Changing a minibinder against YukD, one residue at a time

The binder covers a patch of YukD from Acetatifactor, a small ubiquitin-like protein, where the edge of a strand runs into a loop rich in both greasy and positively charged residues. Everything here, structures and outcomes alike, is a structure prediction model's opinion of the interface, and nothing was measured in a lab.

Target (YukD): MAANKAIITLNLVSMGISHDLEVPLDISANELCAALFQRYMPDRDSDVQQYYLKSERPIALLRGERTLREYGLRDGSVINITR

Within that patch, strand residues Tyr52, Lys54 and Glu56 lie beside a loop containing Ile59, Ala60, Leu61, Arg63 and Arg66. Gln50, on a helix, and Arg83, near the end of the chain, sit at the margin. So the surface offers an aromatic ring, some exposed aliphatic side chains and plenty of positive charge.

The binder is a helical minibinder of 76 residues.

Starting design: DNEEEEEEKIQRKILNFIDFAIQSVKKSKGKKGRKAVKEFIEKIRKLMSTKYSKYMKEPVTFKDLEEMLESIAENQ

In silico complex, binder last:
Amino acid sequence: MAANKAIITLNLVSMGISHDLEVPLDISANELCAALFQRYMPDRDSDVQQYYLKSERPIALLRGERTLREYGLRDGSVINITR
Amino acid sequence: DNEEEEEEKIQRKILNFIDFAIQSVKKSKGKKGRKAVKEFIEKIRKLMSTKYSKYMKEPVTFKDLEEMLESIAENQ
């Protein structure tokens, strides 16, 4: 049975902030982006489209309706939020 | 065999290329932006035809980068 969550390192590149957090693997990249934006950038009127999520281990651009599992994210993956 | 260290260096090079491509297109406007996207797409295709492709998890990542660069150029 595949794990349903993973521990990843989140980097907020523009702020120079890093967190380890647990993310569900069966949510889409869009859902992850929305959740991260609300938690860490709640007062932004700005267009979320100016930010992108880039993973490491494996390298992927996290966007659209594919799930994090489909991208291959796992324990020890990195997610960078940058613009 | 020092494959682990070589893999890490190649992955970092790919990550740097992705960042450079995105930033370059963000700084370009109009037809300059579209030309920049086309140039980076050609470089991506060359990377996919080398041994670098096995260090990116899936060809979908290259397609996602292409679509992102085109979207950025269209919004400028």

Its helix 1 lies across the strand and the near part of the loop. Gln11, Ile14 and Leu15 pack against the target's Ile59, and Leu15 also reaches Lys54 and Glu56. Asp19 pairs with Lys54 and hydrogen-bonds to Tyr52, Ile22 packs on Tyr52, and Gln23 and Lys26 hydrogen-bond to the backbone of Arg83 and Gln50. From helix 4, Asp64 and Glu67 form salt bridges with Arg66 and Arg63, while Leu65 and Met68 cover Leu61. Each round below made one change to the incumbent, meaning the best design up to that point.

The opening round took Ile18 to Tyr, on helix 1. Predicted affinity was lower, so the starting design stayed the incumbent. Ile18 sits at the fringe of the contact area, only brushing the target's Lys54, Ile59 and Leu61. With Tyr there, the model no longer settled on a binding arrangement it trusted, so there are no new contacts to read. The larger, more polar side chain may simply not have fitted beside its neighbors.

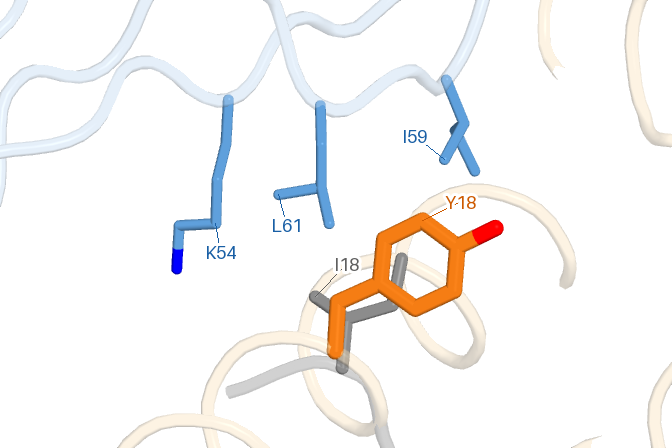
Ile18 to Tyr in the binder, with the old side chain in gray, the new one in orange, and target residues Lys54, Ile59 and Leu61 in blue. Dashes in these pictures mark polar contacts in a single prediction; the discussion ignores those that don't recur across predictions.

Next came Lys26 to Val, further along the same helix. This change is expected to reduce affinity, and the incumbent was kept. The lysine side chain had hydrogen-bonded to the backbone of the target's Gln50. Valine cannot make a hydrogen bond with its side chain, which probably accounts for part of the drop, though the model gave no reliable pose for the variant.

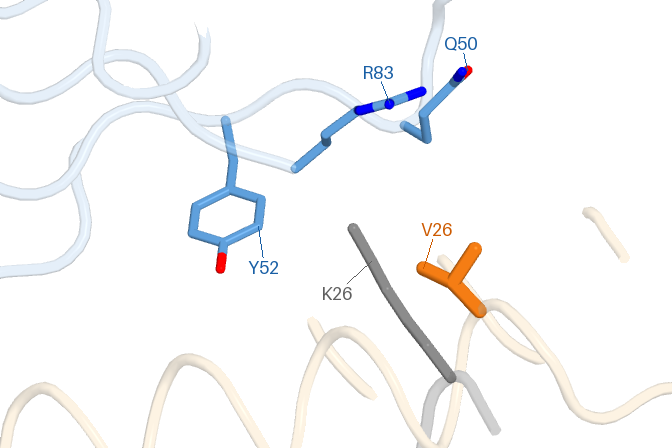
Lys26 to Val in the binder, with target residues Gln50, Tyr52 and Arg83.

The following round changed Asp19 to Phe, in the middle of helix 1. Predicted affinity was again lower, and the starting design carried on. Asp19 had done two jobs, a salt bridge with the target's Lys54 and a hydrogen bond to Tyr52. Phenylalanine has no charge and no hydrogen-bonding group in its side chain, so both were out of reach, and that loss is the likely reason. Where the ring would go is unclear, since the pose was not a confident one.

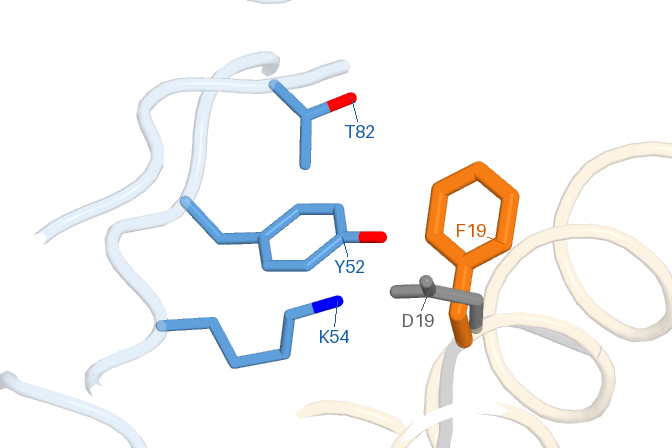
Asp19 to Phe in the binder, the variant laid onto the earlier design's pose, with target residues Tyr52, Lys54 and Thr82.

Then Thr61 became Pro, in the loop that leads into helix 4. Predicted affinity was much higher, and this design became the incumbent. Thr61 had made only glancing contact with the target's Ala60 and Leu61, whereas Pro61 packed against Arg66. The whole binder also shifted on the target. Arg12 now packed on Ile59, Asp19 added packing on Lys54 to its existing bonds, and Lys26 packed on Gln50, while Leu15 let go of Glu56 and Leu65 let go of Leu61. Proline restricts the backbone, so a stiffer loop may have favored the new placement, but the shift makes it hard to say how much any single contact contributed.

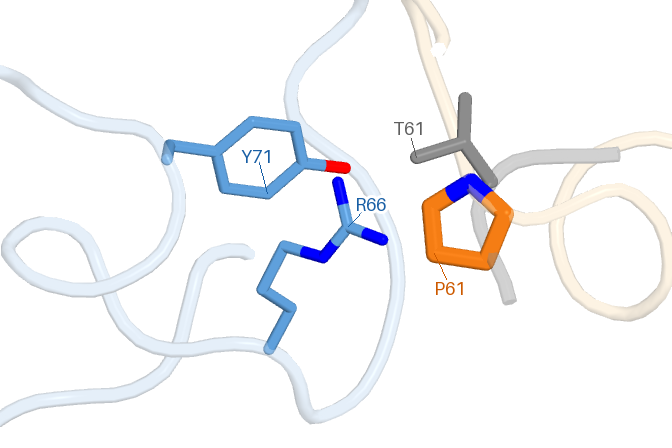
Thr61 to Pro in the binder, the old binder laid onto the new pose, with target residues Arg66 and Tyr71.

With Pro61 in place, Ile22 was changed to Glu, on helix 1. Predicted affinity was much lower, and the Pro61 design stayed. Ile22 had packed on the target's Tyr52. Glutamate puts a negative charge where a greasy side chain had lain against an aromatic ring, a poor exchange that plausibly explains the fall. The model lost confidence in the binding pose altogether.

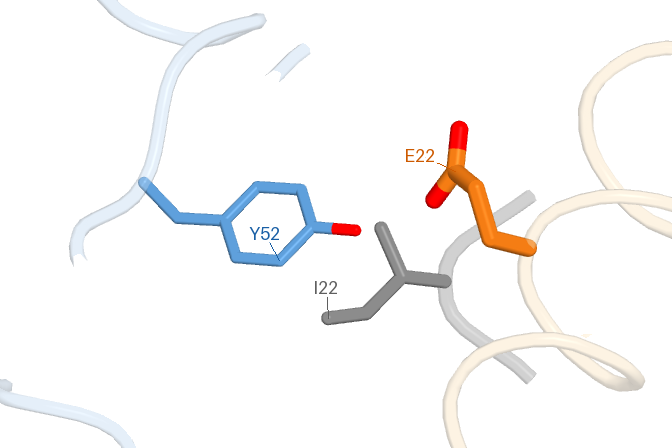
Ile22 to Glu in the binder, the variant laid onto the earlier design's pose, with target residue Tyr52.

Leu15 to Met was the next change, at the center of helix 1's contact with the loop. It is expected to enhance affinity, and the Met15 design took over as the incumbent. Leucine had packed on the target's Lys54, Ile59 and Ala60. Methionine held all of these and also reached Leu61. Its longer, flexible, still hydrophobic side chain is a reasonable explanation for the extra reach.

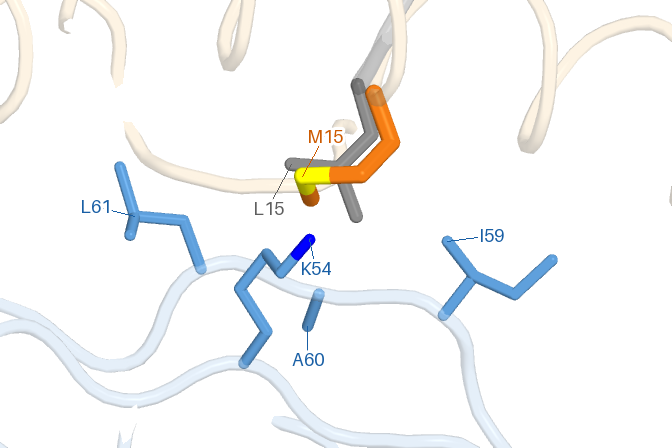
Leu15 to Met in the binder, with target residues Lys54, Ile59, Ala60 and Leu61.

One turn earlier on the helix, Gln11 was changed to Met. Predicted affinity was essentially unchanged, so Gln11 remained. Both side chains packed on the target's Ile59 and on nothing else. The carbon chain of glutamine can probably cover the isoleucine about as well as methionine does.

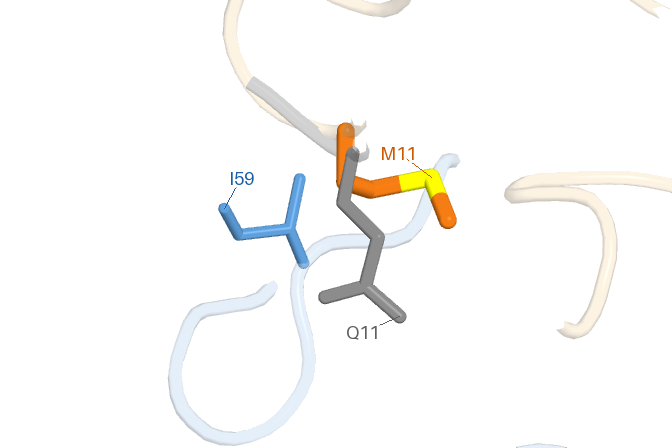
Gln11 to Met in the binder, with target residue Ile59.

The round after that turned Pro59 into Val, at the end of helix 3. Predicted affinity was higher, and the change was carried forward. A backbone-to-backbone hydrogen bond between residue 59 and the target's Leu61 was present before and after, and valine added packing on Ala60. Nearby, the backbone of Lys57 gained a hydrogen bond to Arg66, while the Lys57 side chain lost one to the backbone of Glu70 and Glu58 lost its salt bridge with Arg66. The gain therefore came despite a lost charge pair, and the small hydrophobic contact with Ala60 may be part of the reason.

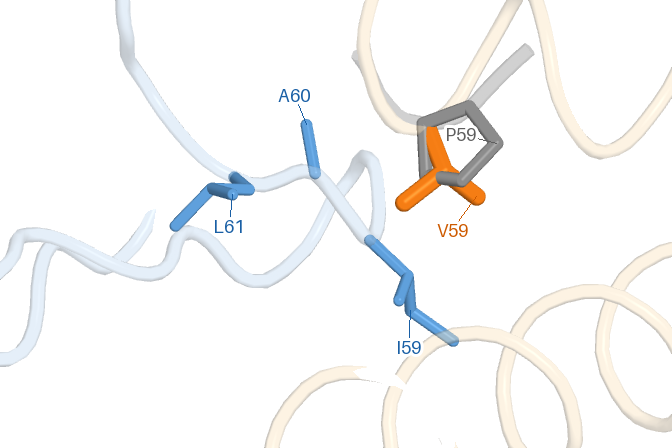
Pro59 to Val in the binder, with target residues Ile59, Ala60 and Leu61.

Attention moved to helix 4, with Met68 changed to His. The model saw no real difference in affinity, and Met68 was retained. Methionine had packed on the target's Tyr52, Leu61 and Arg63. Histidine gave up the first two but kept its packing on Arg63 and added a hydrogen bond to it. A polar contact gained may roughly have offset the hydrophobic ones lost.

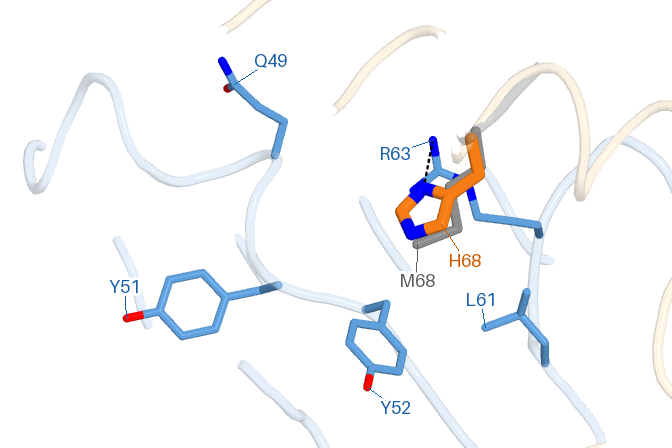
Met68 to His in the binder, with target residues Gln49, Tyr51, Tyr52, Leu61 and Arg63.

Position 15 came up again, this time as Met15 to Phe. Predicted affinity was lower, and Met15 held its place. On its own the phenylalanine looked well placed, packing on the target's Lys54, Ile59 and Leu61 as methionine had, and on Ala60 too. Its neighbors paid for it: Gln11 no longer packed on Ile59, and Asp19 no longer packed on Lys54. A bulky, rigid ring may crowd this spot in a way that flexible methionine does not.

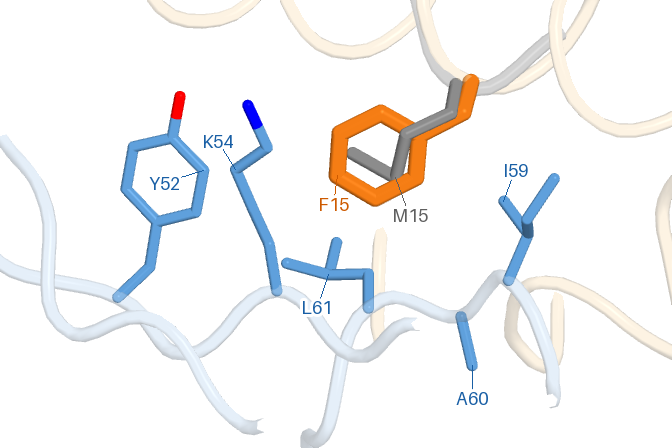
Met15 to Phe in the binder, with target residues Tyr52, Lys54, Ile59, Ala60 and Leu61.

Met68 to Leu followed, back on helix 4. Predicted affinity stayed about level, and the incumbent did not change. Leucine kept the packing on the target's Leu61 and Arg63 but lost Tyr52, and a hydrogen bond from the binder's Asn75 to Gln49 also disappeared. Those losses would suggest a slightly weaker interface, so the contacts do not explain the level result.

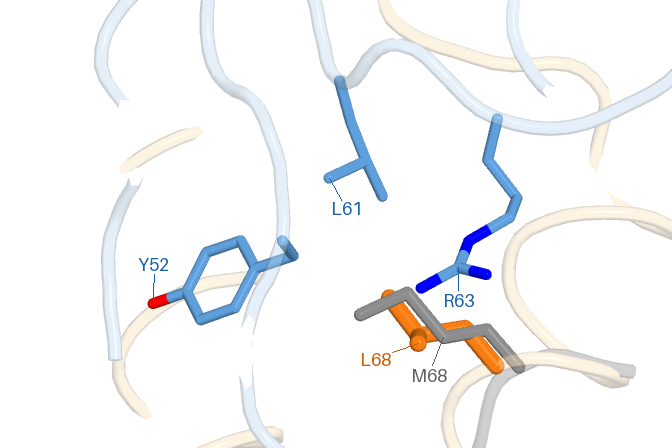
Met68 to Leu in the binder, with target residues Tyr52, Leu61 and Arg63.

The next change was Val60 to Arg, in the loop just before Pro61. It is expected to reduce affinity greatly, and Val60 was kept. Valine had packed on the target's Leu61. Arginine brings a long, charged side chain to a hydrophobic contact, close to a loop that already carries positive charge, and that mismatch is the probable cause. No dependable pose came out of the prediction.

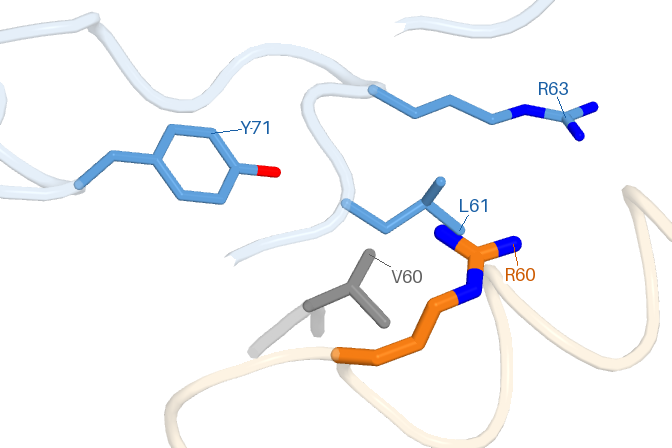
Val60 to Arg in the binder, with target residues Leu61, Arg63 and Tyr71.

Near the start of helix 1, Glu8 was changed to Ala. Predicted affinity did not move appreciably, and Glu8 stayed. Before and after, residue 8 only grazed the target's Ile59. A side chain so lightly engaged probably has little to lose when it is trimmed.

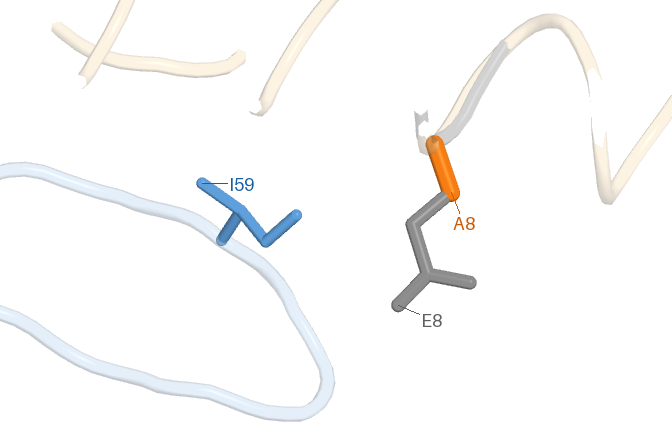
Glu8 to Ala in the binder, with target residue Ile59.

The same position was then tried as Glu8 to Ile. Once more predicted affinity was much the same, and the incumbent stood. Even a larger greasy side chain made no more than slight contact with Ile59, which suggests that this position lies too far out for its chemistry to matter much.

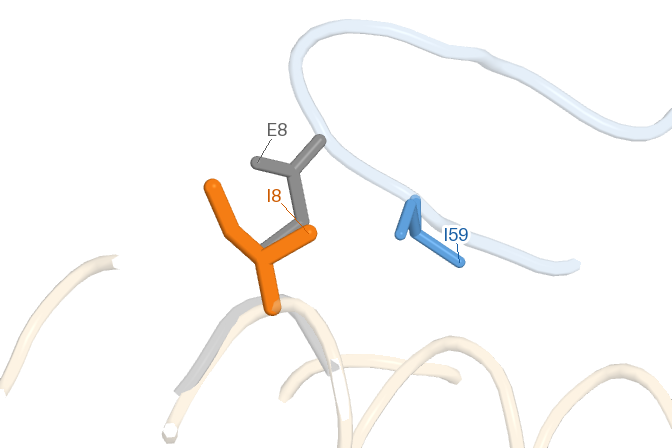
Glu8 to Ile in the binder, with target residue Ile59.

Glu58 to Ile, on helix 3, was the change in the following round. Predicted affinity was practically unaltered, and Glu58 remained. The glutamate had touched the target's Ile59, Ala60, Arg66 and Tyr71 only lightly. In the variant, the contact was a hydrogen bond from residue 58's backbone to Arg66, which does not depend on the isoleucine side chain. Little was at stake in the side chain itself, it seems.

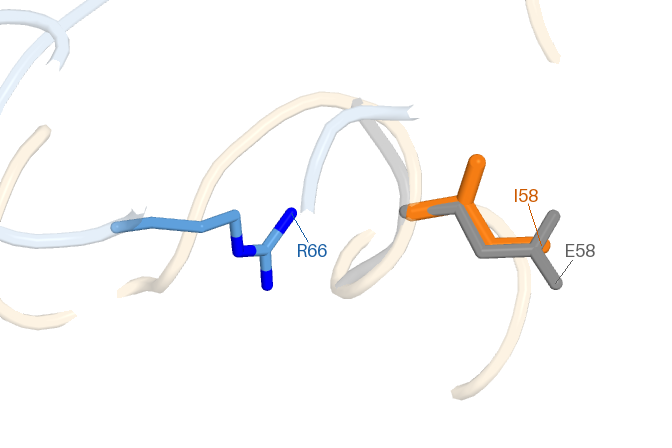
Glu58 to Ile in the binder, with target residue Arg66.

Lys26 was revisited as well, now changed to His. Predicted affinity was about equal, so Lys26 was kept. Lysine had packed on the target's Gln50 and hydrogen-bonded to its backbone; histidine kept only the packing. Met68, over on helix 4, also lost its contact with Leu61. The retained packing on Gln50 may have been enough to hold the prediction steady.

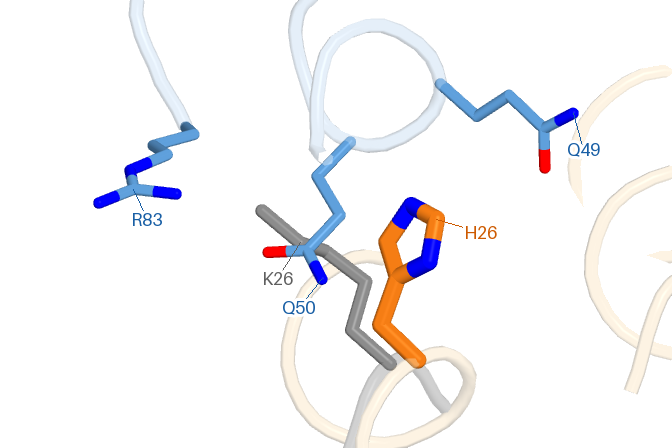
Lys26 to His in the binder, with target residues Gln49, Gln50 and Arg83.

That leaves the design with Met15, Val59 and Pro61 as the overall best, with predicted affinity much higher than the starting design's.

Best design: DNEEEEEEKIQRKIMNFIDFAIQSVKKSKGKKGRKAVKEFIEKIRKLMSTKYSKYMKEVVPFKDLEEMLESIAENQ

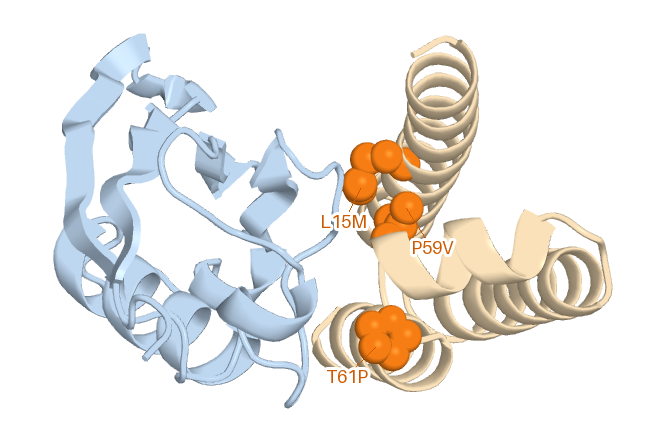
The whole final complex, target in pale blue and binder in pale orange, with the side chains that differ from the start shown as orange spheres.

So what does this target want from a binder, going by what the predictions favor? Along helix 1, it wants a hydrophobic stripe with polar contacts beside it. Position 15 should carry a flexible hydrophobic side chain facing Lys54, Ile59 and Leu61: methionine was favored over both leucine and phenylalanine. Position 22 should stay greasy against Tyr52, and a negative charge there is best avoided. Position 19 suits aspartate, which can pair with Lys54 and hydrogen-bond to Tyr52; phenylalanine fared worse. At position 26, lysine and histidine both served, while valine did not, though valine was tried in the starting design, before the binder shifted. Tyrosine at position 18 was also unfavorable in that earlier setting.

The loop before helix 4 matters just as much. Proline at 61 came with the largest predicted gain, although the accompanying shift blurs the cause. Valine at 60 suits Leu61, and arginine there should be avoided. Valine at 59 was favored over proline, adding contact with Ala60 while the backbone bond to Leu61 remained.

Other positions are forgiving. Position 68 accepted methionine, histidine or leucine, position 11 accepted glutamine or methionine, and positions 8 and 58 hardly responded to the changes tried. Those are sensible places to adjust other properties, whereas the helix 1 core and the 59 to 61 loop deserve the most care. Whether any of these designs truly binds YukD remains unknown until someone tests it.